# Reading a nanobody interface, mutation by mutation

The target is holo-[acyl-carrier-protein] synthase from Enterobacterales: MGIGTDIIEIKKVAIAICRSGEPLTQRLLTEYERNSIGRIHENYHRVAGFWAAKEAAVKAIGTGFRLGILFHDIEIRHDEYGAPCYFFTGHFSNLLKQKKITQSLLSISHCDHYAVAVAIFN

The starting binder is a 118-residue nanobody: QVQLQESGGGLVQPGGSLRLSCAASGFIFSTAFMSWVRQAPGEGREWVSSIDNARGAAYYADSVKGRFTIARDNVKNTLYLLMDSLKSDDTAVYYCARFDFREPSWSWGQGTQVTVSS

Structure prediction before any mutation:
């Protein structure tokens, strides 16, 4: 069982993306996630939330983005009620299997200035 | 401590070529997301090119596609920008940059001046 949390300032995300544009968002977000968010420049709070969720996941397992784990290994999706959930691939998925983690829980919240995410693995 | 040191700038005639170098230390270079950004006199910083990981996915601004090539040498921890067919519009200070996804933030070098003038 693991727990991770992260908080990201939305203004920092906007600045980082404006200075690098599409390559940075393509590194951070899958095509599915970019389609889900829509227009990036109108939705920096959602980008910050997805980013926080990926950081929370790697904190919950204790590795960070090391050992071949990529941002794209951790995809944020939404269930039929619109609640955020994880879809895992690549090295991150293999690590969860090795640790016998069968359940992942995600919550994302934001205010005007910050996004926060909590990840719980069982 | 992240350190980035650019070199290789100079004065060149239109149509000429230059190779910029950026010596990097203080982070794991081979997995880093690295970029070149330029700033012309009186203007904001303009993204030029990025390279992703040791496997070398390379990205270019439309203004430099086909003329510039980004490259990395993971043995020497050095980022390169090979600039061909230079135009006066390419005159700028060129900065090497590394993005830290966890802060998030950019780290910058001091820049190297490129001047394209007849």
């Amino acid at each position: 069982m693991g727990i991770g949390t992260d908080i990201i300032e939305i203004k920092k995300v906007a600045i980082a993306i404006c200075r690098s544009g599409e390559p940075l968002t393509q590194r951070l977000l899958t095509e599915y996630e970019r389609n889900s968010i829509g227009r990036i420049h109108e939705n920096y709070h959602r980008v910050a939330g997805f980013w926080a969720a990926k950081e929370a996941a790697v904190k919950a397992i204790g590795t960070g983005f090391r050992l071949g784990i990529l941002f794209h290994d951790i995809e944020i999706r939404h269930d039929e009620y619109g609640a955020p959930c994880y879809f895992f691939t690549g090295h991150f998925s293999n690590l969860l299997k090795q640790k016998k983690i069968t359940q992942s829980l995600l919550s994302i919240s934001h205010c005007d200035h910050y996004a926060v995410a909590v990840a719980i693995f069982n | 401590q992240v350190q980035l040191q650019e070199s290789g700038g100079g004065l060149v005639q239109p149509g000429g070529s230059l190779r910029l170098s950026c010596a990097a230390s203080g982070f794991i270079f081979s997995t880093a997301f690295m970029s070149w950004v330029r700033q012309a006199p009186g203007e904001g910083r303009e993204w030029v090119s990025s390279i992703d990981n040791a496997r070398g996915a390379a990205y270019y601004a439309d203004s430099v596609k086909g003329r510039f090539t980004i490259a990395r040498d993971n043995v020497k921890n050095t980022l390169y920008l090979l600039m061909d067919s230079l135009k006066s519009d390419d005159t700028a200070v060129y900065y090497c940059a590394r993005f830290d996804f966890r802060e998030p933030s950019w780290s910058w070098g001091q820049g190297t001046q490129v001047t394209v003038s007849s």

The site is mostly helical. Target residues A16, P23, L24, W51 and F71 offer nonpolar surface, with K12, R19, Q26 and R27 supplying polar and charged groups. Numbering is sequential along each chain and follows no antibody scheme.

Every structure and binding outcome here is computed, with none measured. Each variant is made from the best design so far, called the working design, and compared with it.

## 1. N53G

Problem: Would N53G, in the binder's CDR2 loop, be worth keeping?

Solution: Yes, predicted binding improves greatly. N53 has no lasting target contact, while glycine grazes target R27. Binder R55 now rests against R27 too, and binder Y59 against target Q26. Removing the side chain may let the loop settle closer. N53G is carried forward.

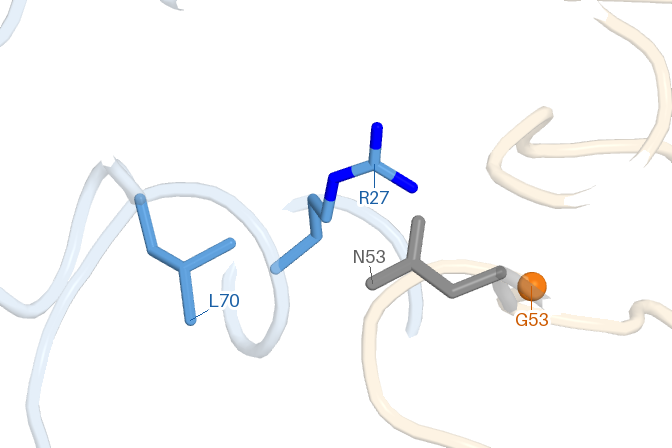
N53G beside target R27 and L70, with the old side chain in gray, the new residue in orange and the target's residues in blue. Dashes in these pictures mark polar contacts in a single prediction; the discussion ignores those that don't recur across predictions.

## 2. F101I

Problem: Does F101I, in CDR3, retain less affinity than the working design?

Solution: Yes, it is predicted to retain far less. F101 lies against target L24, R27, W51 and F71, a patch that a smaller, branched isoleucine may fill poorly. The variant cannot be placed reliably, so its contacts are unknown.

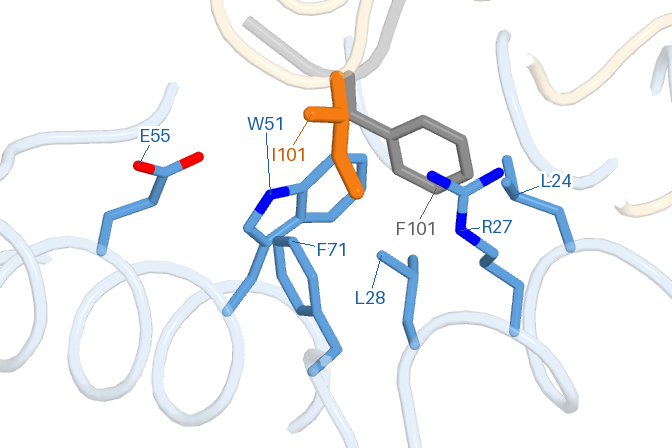
F101I with target L24, R27, L28, W51, E55 and F71.

## 3. T31D and A54V

Problem: How should T31D in CDR1, paired with A54V in CDR2, rank against the working design?

Solution: Above it in predicted binding. Position 31 keeps its backbone hydrogen bond to target R27. Valine preserves alanine's contact with R27 and also reaches target L70, while binder R55 gains a hydrogen bond to the backbone of target Q26. The added nonpolar contact may help, though this pair alone cannot assign credit. Both mutations are kept.

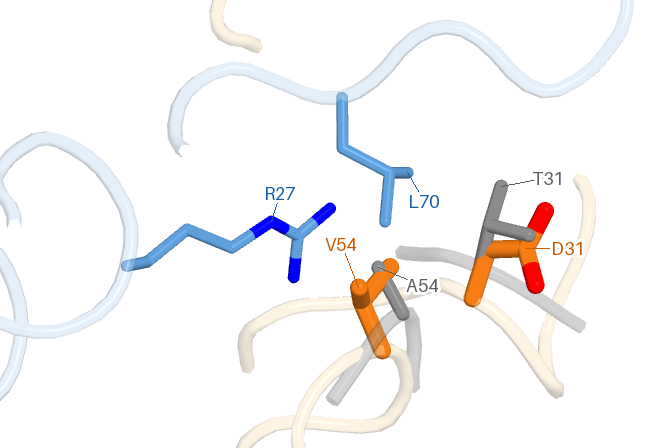
A54V and T31D with target R27 and L70.

## 4. R55M and F101I

Problem: If R55M and F101I were adopted together, would they be worth keeping?

Solution: No, modelled binding declines. Methionine leans on target R27 but gives up arginine's contacts with Q26 and H72. Isoleucine touches target L28, W51 and F71 but misses L24 and R27. Either loss could matter, even with binder W106 gaining contact with target A16.

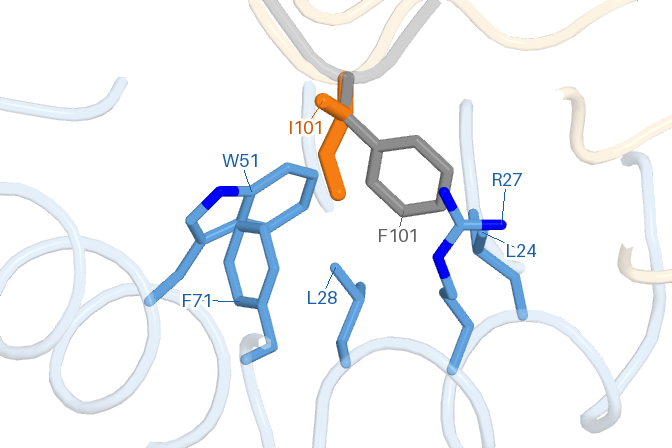
F101I among target L24, R27, L28, W51 and F71.

## 5. D52S and V54I

Problem: Does the CDR2 pair D52S and V54I hold less affinity than the working design?

Solution: Yes, much less in the prediction. The nanobody sits differently, and neither new residue keeps a stable contact. Gone are D52's salt bridge to target R27 and V54's packing against R27 and L70. Losing the charge pair is a plausible cause, but the two mutations are not separated.

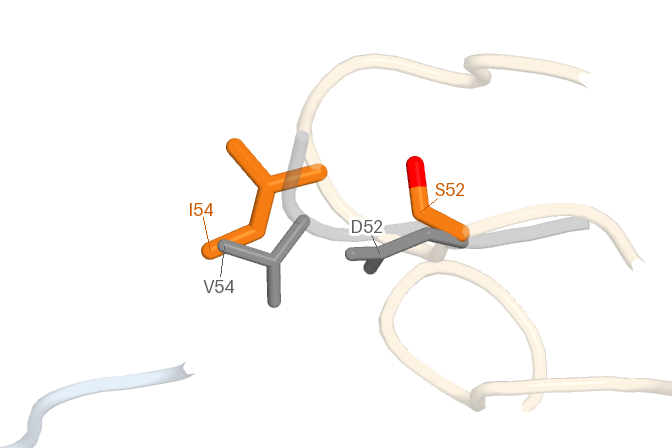
D52S and V54I, with the old binder superimposed on the new pose.

## 6. V54Y

Problem: Where does V54Y rank against the working design?

Solution: Far below it in computed binding. Tyrosine still meets target R27 and L70, but binder F33 loses R27, and binder R55 loses its hold on target Q26. The large ring may displace its neighbours where compact valine fits among them.

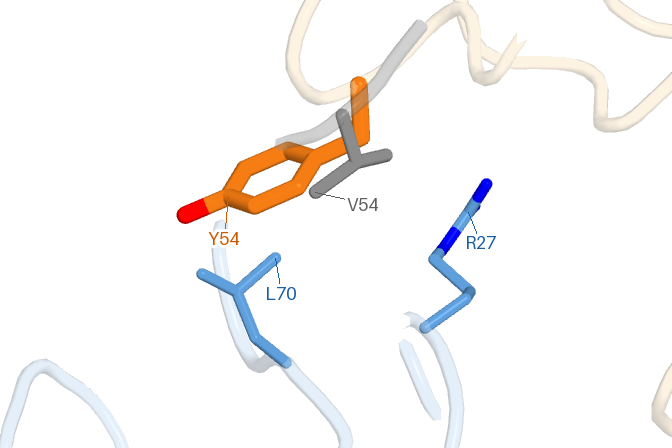
V54Y next to target R27 and L70.

## 7. G53D

Problem: Is G53D worth adopting?

Solution: No, binding is expected to weaken. Aspartate loses glycine's light touch on target R27, although binder R55 gains a hydrogen bond to target H72. Since asparagine and aspartate both trail glycine, this position may need its small size or backbone freedom.

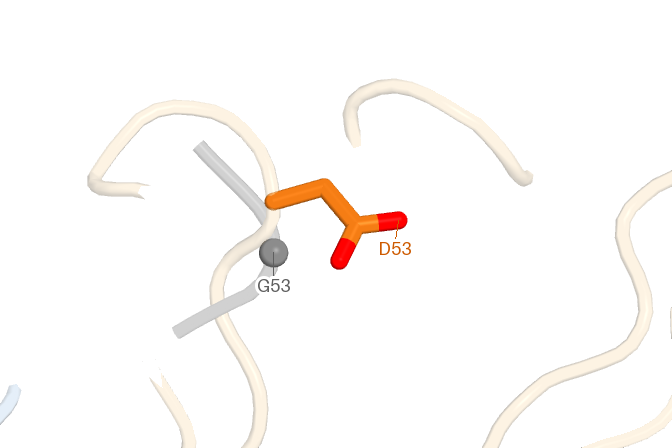
G53D in the binder's CDR2.

## 8. Y59R

Problem: Does Y59R, in CDR2, leave the binder with less affinity?

Solution: Yes, predicted affinity falls sharply. Tyrosine covers target P23 and Q26 and hydrogen-bonds to Q26, whereas arginine keeps only P23. Other binder residues pick up target R19 and S20 while losing contacts with P23, R27 and L70. Aromatic rings stack well on proline, and this one may steady the whole interface.

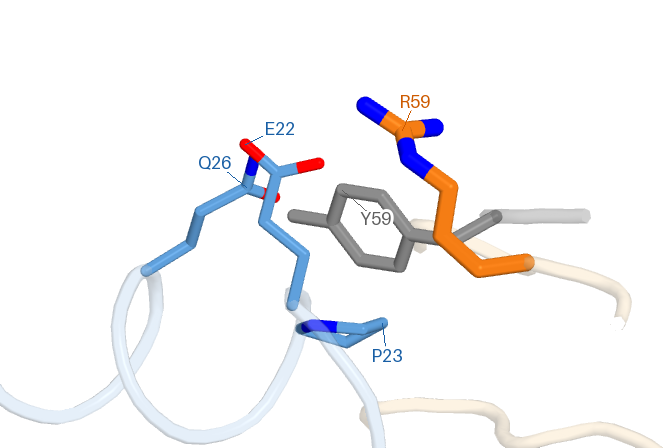
Y59R with target E22, P23 and Q26.

## 9. D31T

Problem: How does D31T, which restores the starting residue, rank against the working design?

Solution: About level in predicted binding. The backbone hydrogen bond to target R27 survives with either side chain. This points to A54V as the source of the gain in variant 3. The working design keeps D31.

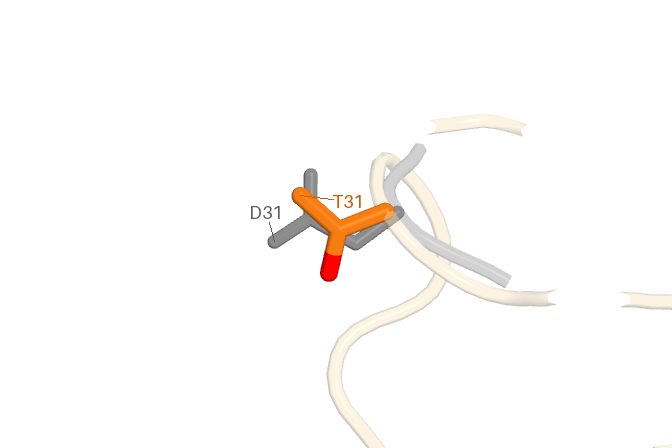
D31T in the binder's CDR1.

## 10. R55G

Problem: Would R55G be a change to keep?

Solution: No, computed binding drops steeply. Arginine lies along target Q26 and H72 and hydrogen-bonds to the Q26 backbone, while glycine makes no lasting contact. The cost could come from those losses or from extra flexibility in an already glycine-rich loop.

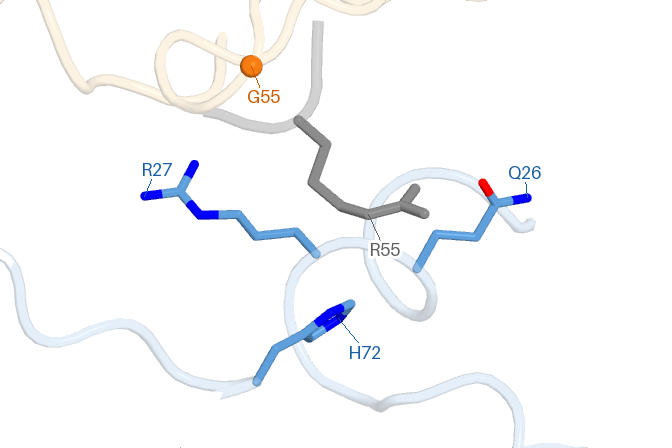
R55G near target Q26, R27 and H72.

## 11. I28T and R55E

Problem: Does combining I28T in CDR1 with R55E reduce affinity?

Solution: Yes, by a wide predicted margin. Binder position 28 has no stable contact before or after. Glutamate at binder position 55 loses target Q26 and only brushes H72. An acid cannot donate arginine's hydrogen bond, making R55E the likelier cause, though I28T is not tested alone.

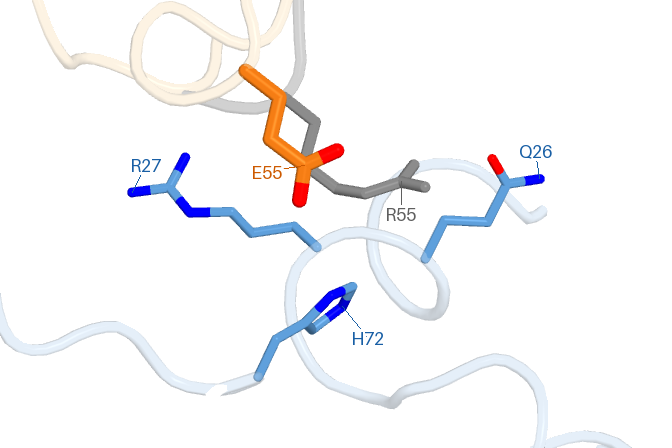
R55E with target Q26, R27 and H72.

## 12. D31S

Problem: Where should D31S be placed relative to the working design?

Solution: Roughly level in modelled binding. Serine retains the backbone hydrogen bond to target R27, suggesting that aspartate's charge adds little here. D31 stays.

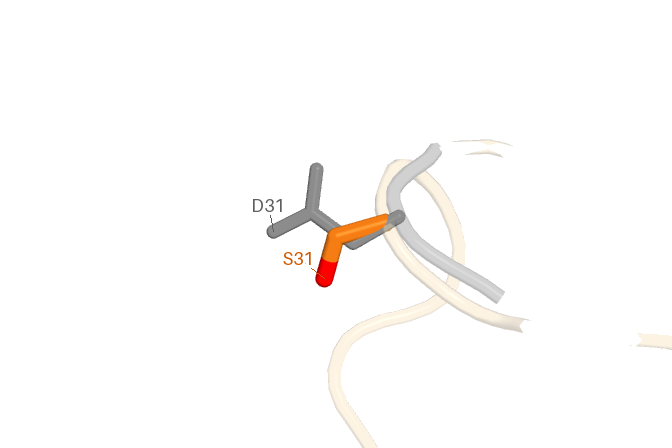
D31S in the binder's CDR1.

## 13. F101H and E103D

Problem: Are F101H and E103D, both in CDR3, worth keeping?

Solution: No, predicted binding is far weaker. Histidine hydrogen-bonds to target E55, makes a backbone hydrogen bond to W51 and touches F65 and F71, but loses phenylalanine's packing on L24, R27 and W51. D103 turns a glancing contact with target K12 into a salt bridge, and binder R55 trades target Q26 for a hydrogen bond to H72. The new polar bonds apparently fail to repay the lost packing, though neither mutation is isolated.

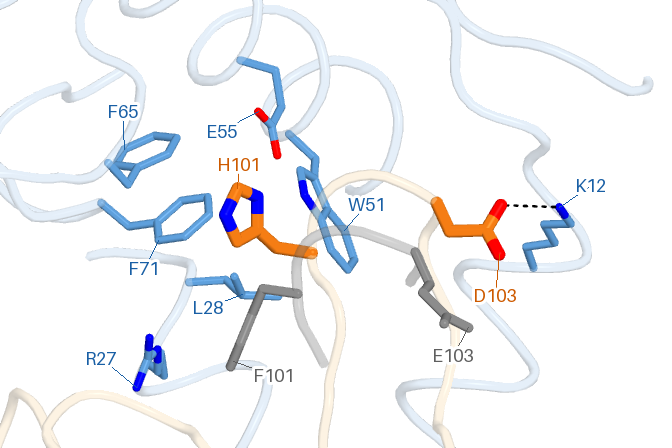
F101H and E103D with target K12, R27, L28, W51, E55, F65 and F71.

## 14. F33L

Problem: Does F33L, in CDR1, retain less affinity than the working design?

Solution: No, it is predicted to hold more. Leucine keeps target P23 and L24 while releasing R27. Binder S50 now reaches target P23, binder Y59 reaches target E22, and binder E103 makes a backbone hydrogen bond to target K12. A smaller nonpolar side chain may let the surrounding surfaces close up. F33L joins the working design.

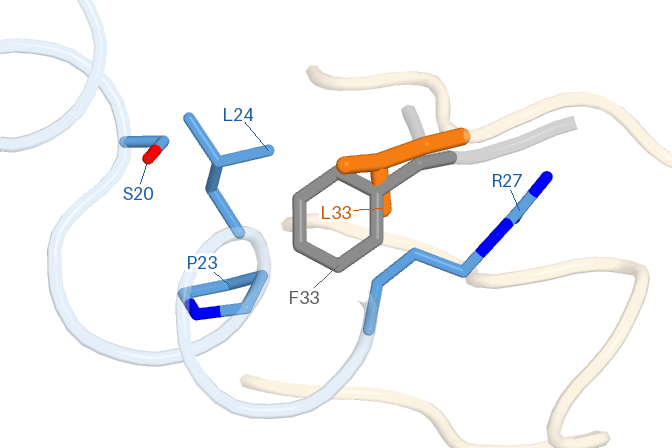
F33L with target S20, P23, L24 and R27.

## 15. Y59P

Problem: How should Y59P rank against the working design?

Solution: Below it in expected binding. Tyrosine spans target E22, P23 and Q26, while proline reaches only P23. Binder W47 shifts from target P23 to R19 and G21, and binder V54 loses target L70. As with Y59R, removing the ring seems to unsettle contacts well beyond its own.

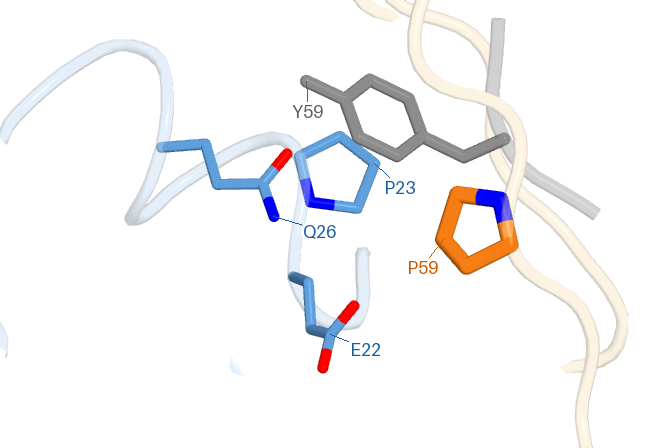
Y59P beside target E22, P23 and Q26.

## 16. D52E

Problem: If D52E were adopted, would it earn its place?

Solution: No, predicted binding declines severely. Aspartate sits against target R27 in a salt bridge. Glutamate has the same charge and one more carbon, so reach may matter as well as charge. The variant's placement is too uncertain to show what happens to the bridge.

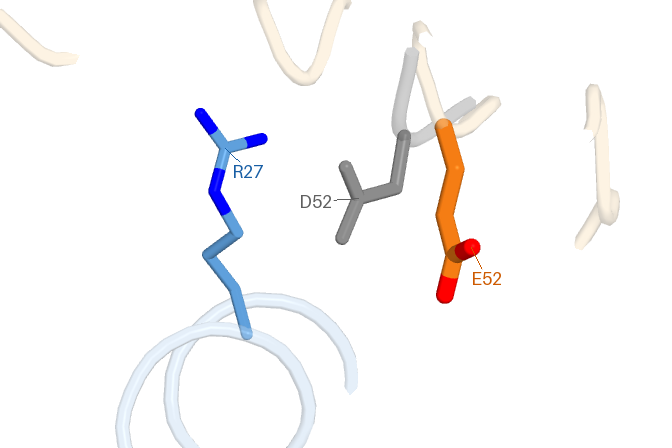
D52E and target R27, with the variant overlaid on the earlier design's pose.

## 17. R55S

Problem: Does R55S give up affinity relative to the working design?

Solution: No, computed affinity is about the same. Serine loses arginine's contacts with target Q26, R27 and H72, but a close approach between two positive charges, binder R45 and target R19, also disappears. That relief may compensate, or serine may support the loop better than glycine did. F33L has also arrived since R55G, so the contacts leave the explanation open. R55 stays.

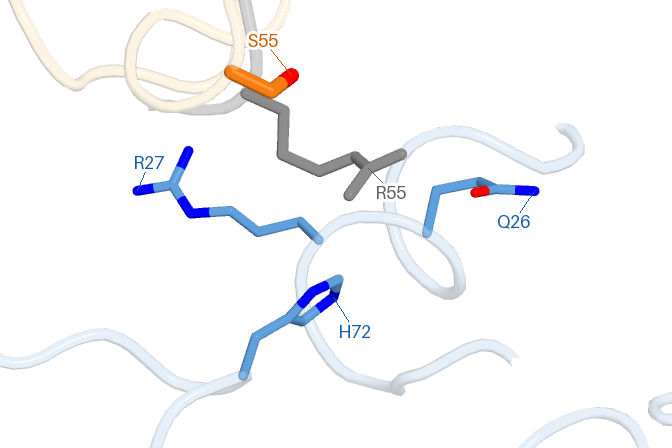
R55S near target Q26, R27 and H72.

## 18. F99L and W106L

Problem: Where does the CDR3 pair F99L and W106L rank?

Solution: Far below the working design in predicted binding. F99 covers target A16, L24 and W51, while leucine keeps only L24. W106 covers target A16, R19 and S20 and hydrogen-bonds to the A16 backbone, while its replacement keeps only R19. The leucines probably leave too much surface uncovered, though each one's share is unknown.

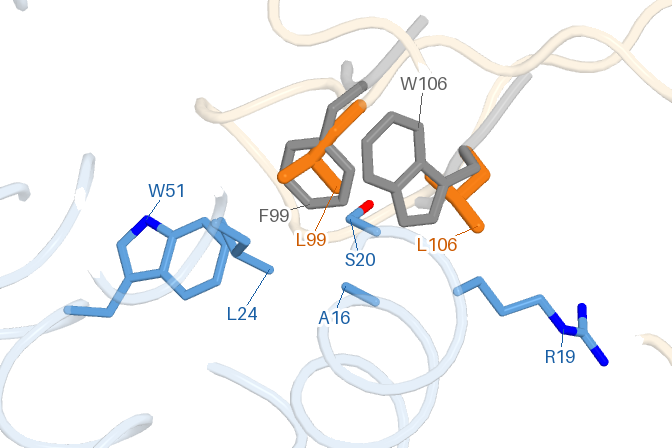
F99L and W106L with target A16, R19, S20, L24 and W51.

## 19. D31S

Problem: With F33L now in place, is D31S worth keeping?

Solution: Not especially, as predicted binding hardly moves. The hydrogen bond to target R27 again persists, as expected for one made through the binder's backbone. The working design is unchanged.

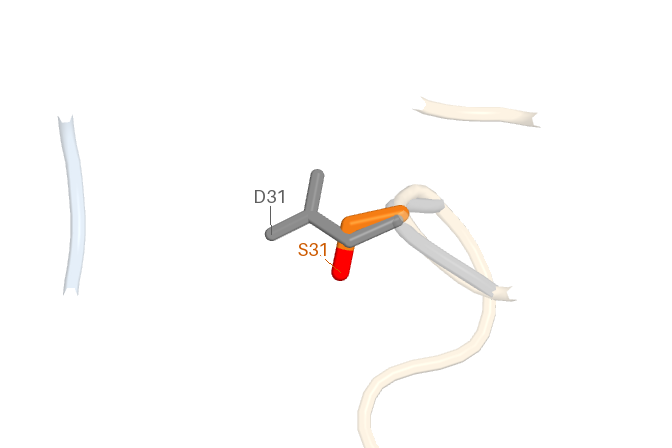
A close view of the binder's D31S mutation.

## The final design

The best design overall is variant 14, carrying T31D, F33L, N53G and A54V. Its predicted binding is far better than the start's, and its interface is modelled with confidence.

Its sequence is: QVQLQESGGGLVQPGGSLRLSCAASGFIFSDALMSWVRQAPGEGREWVSSIDGVRGAAYYADSVKGRFTIARDNVKNTLYLLMDSLKSDDTAVYYCARFDFREPSWSWGQGTQVTVSS

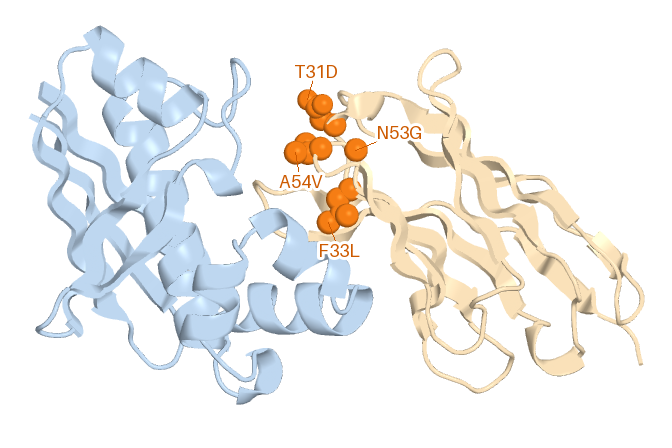
The final complex, with the target in pale blue, the binder in pale orange and the side chains that differ from the start as orange spheres.

## What this target wants from a binder

The predictions favor aromatic cover for the target's nonpolar surface. Binder F101 lies against target L24, L28, W51 and F71, and binder Y59 spans target E22, P23 and Q26. Binder F99 and W106, tested only together, extend that cover toward target A16.

Around target R27, they favor a close fit from compact binder residues: aspartate at 52 for the salt bridge, glycine at 53, and valine at 54 to reach target L70. At binder position 33, leucine suits target P23 and L24 better than phenylalanine does.

Binder position 31 works through its backbone and accepts aspartate, threonine or serine. Position 55 accepts arginine or, with L33 present, serine.

The predictions argue against replacing the binder's rings at 59 and 101, shrinking 99 and 106 together, lengthening the acid at 52, or placing tyrosine at 54. Glycine, and probably glutamate, are best avoided at 55. Even a variant with new hydrogen bonds and a new salt bridge can lose predicted affinity, so weigh each added bond against the packing given up.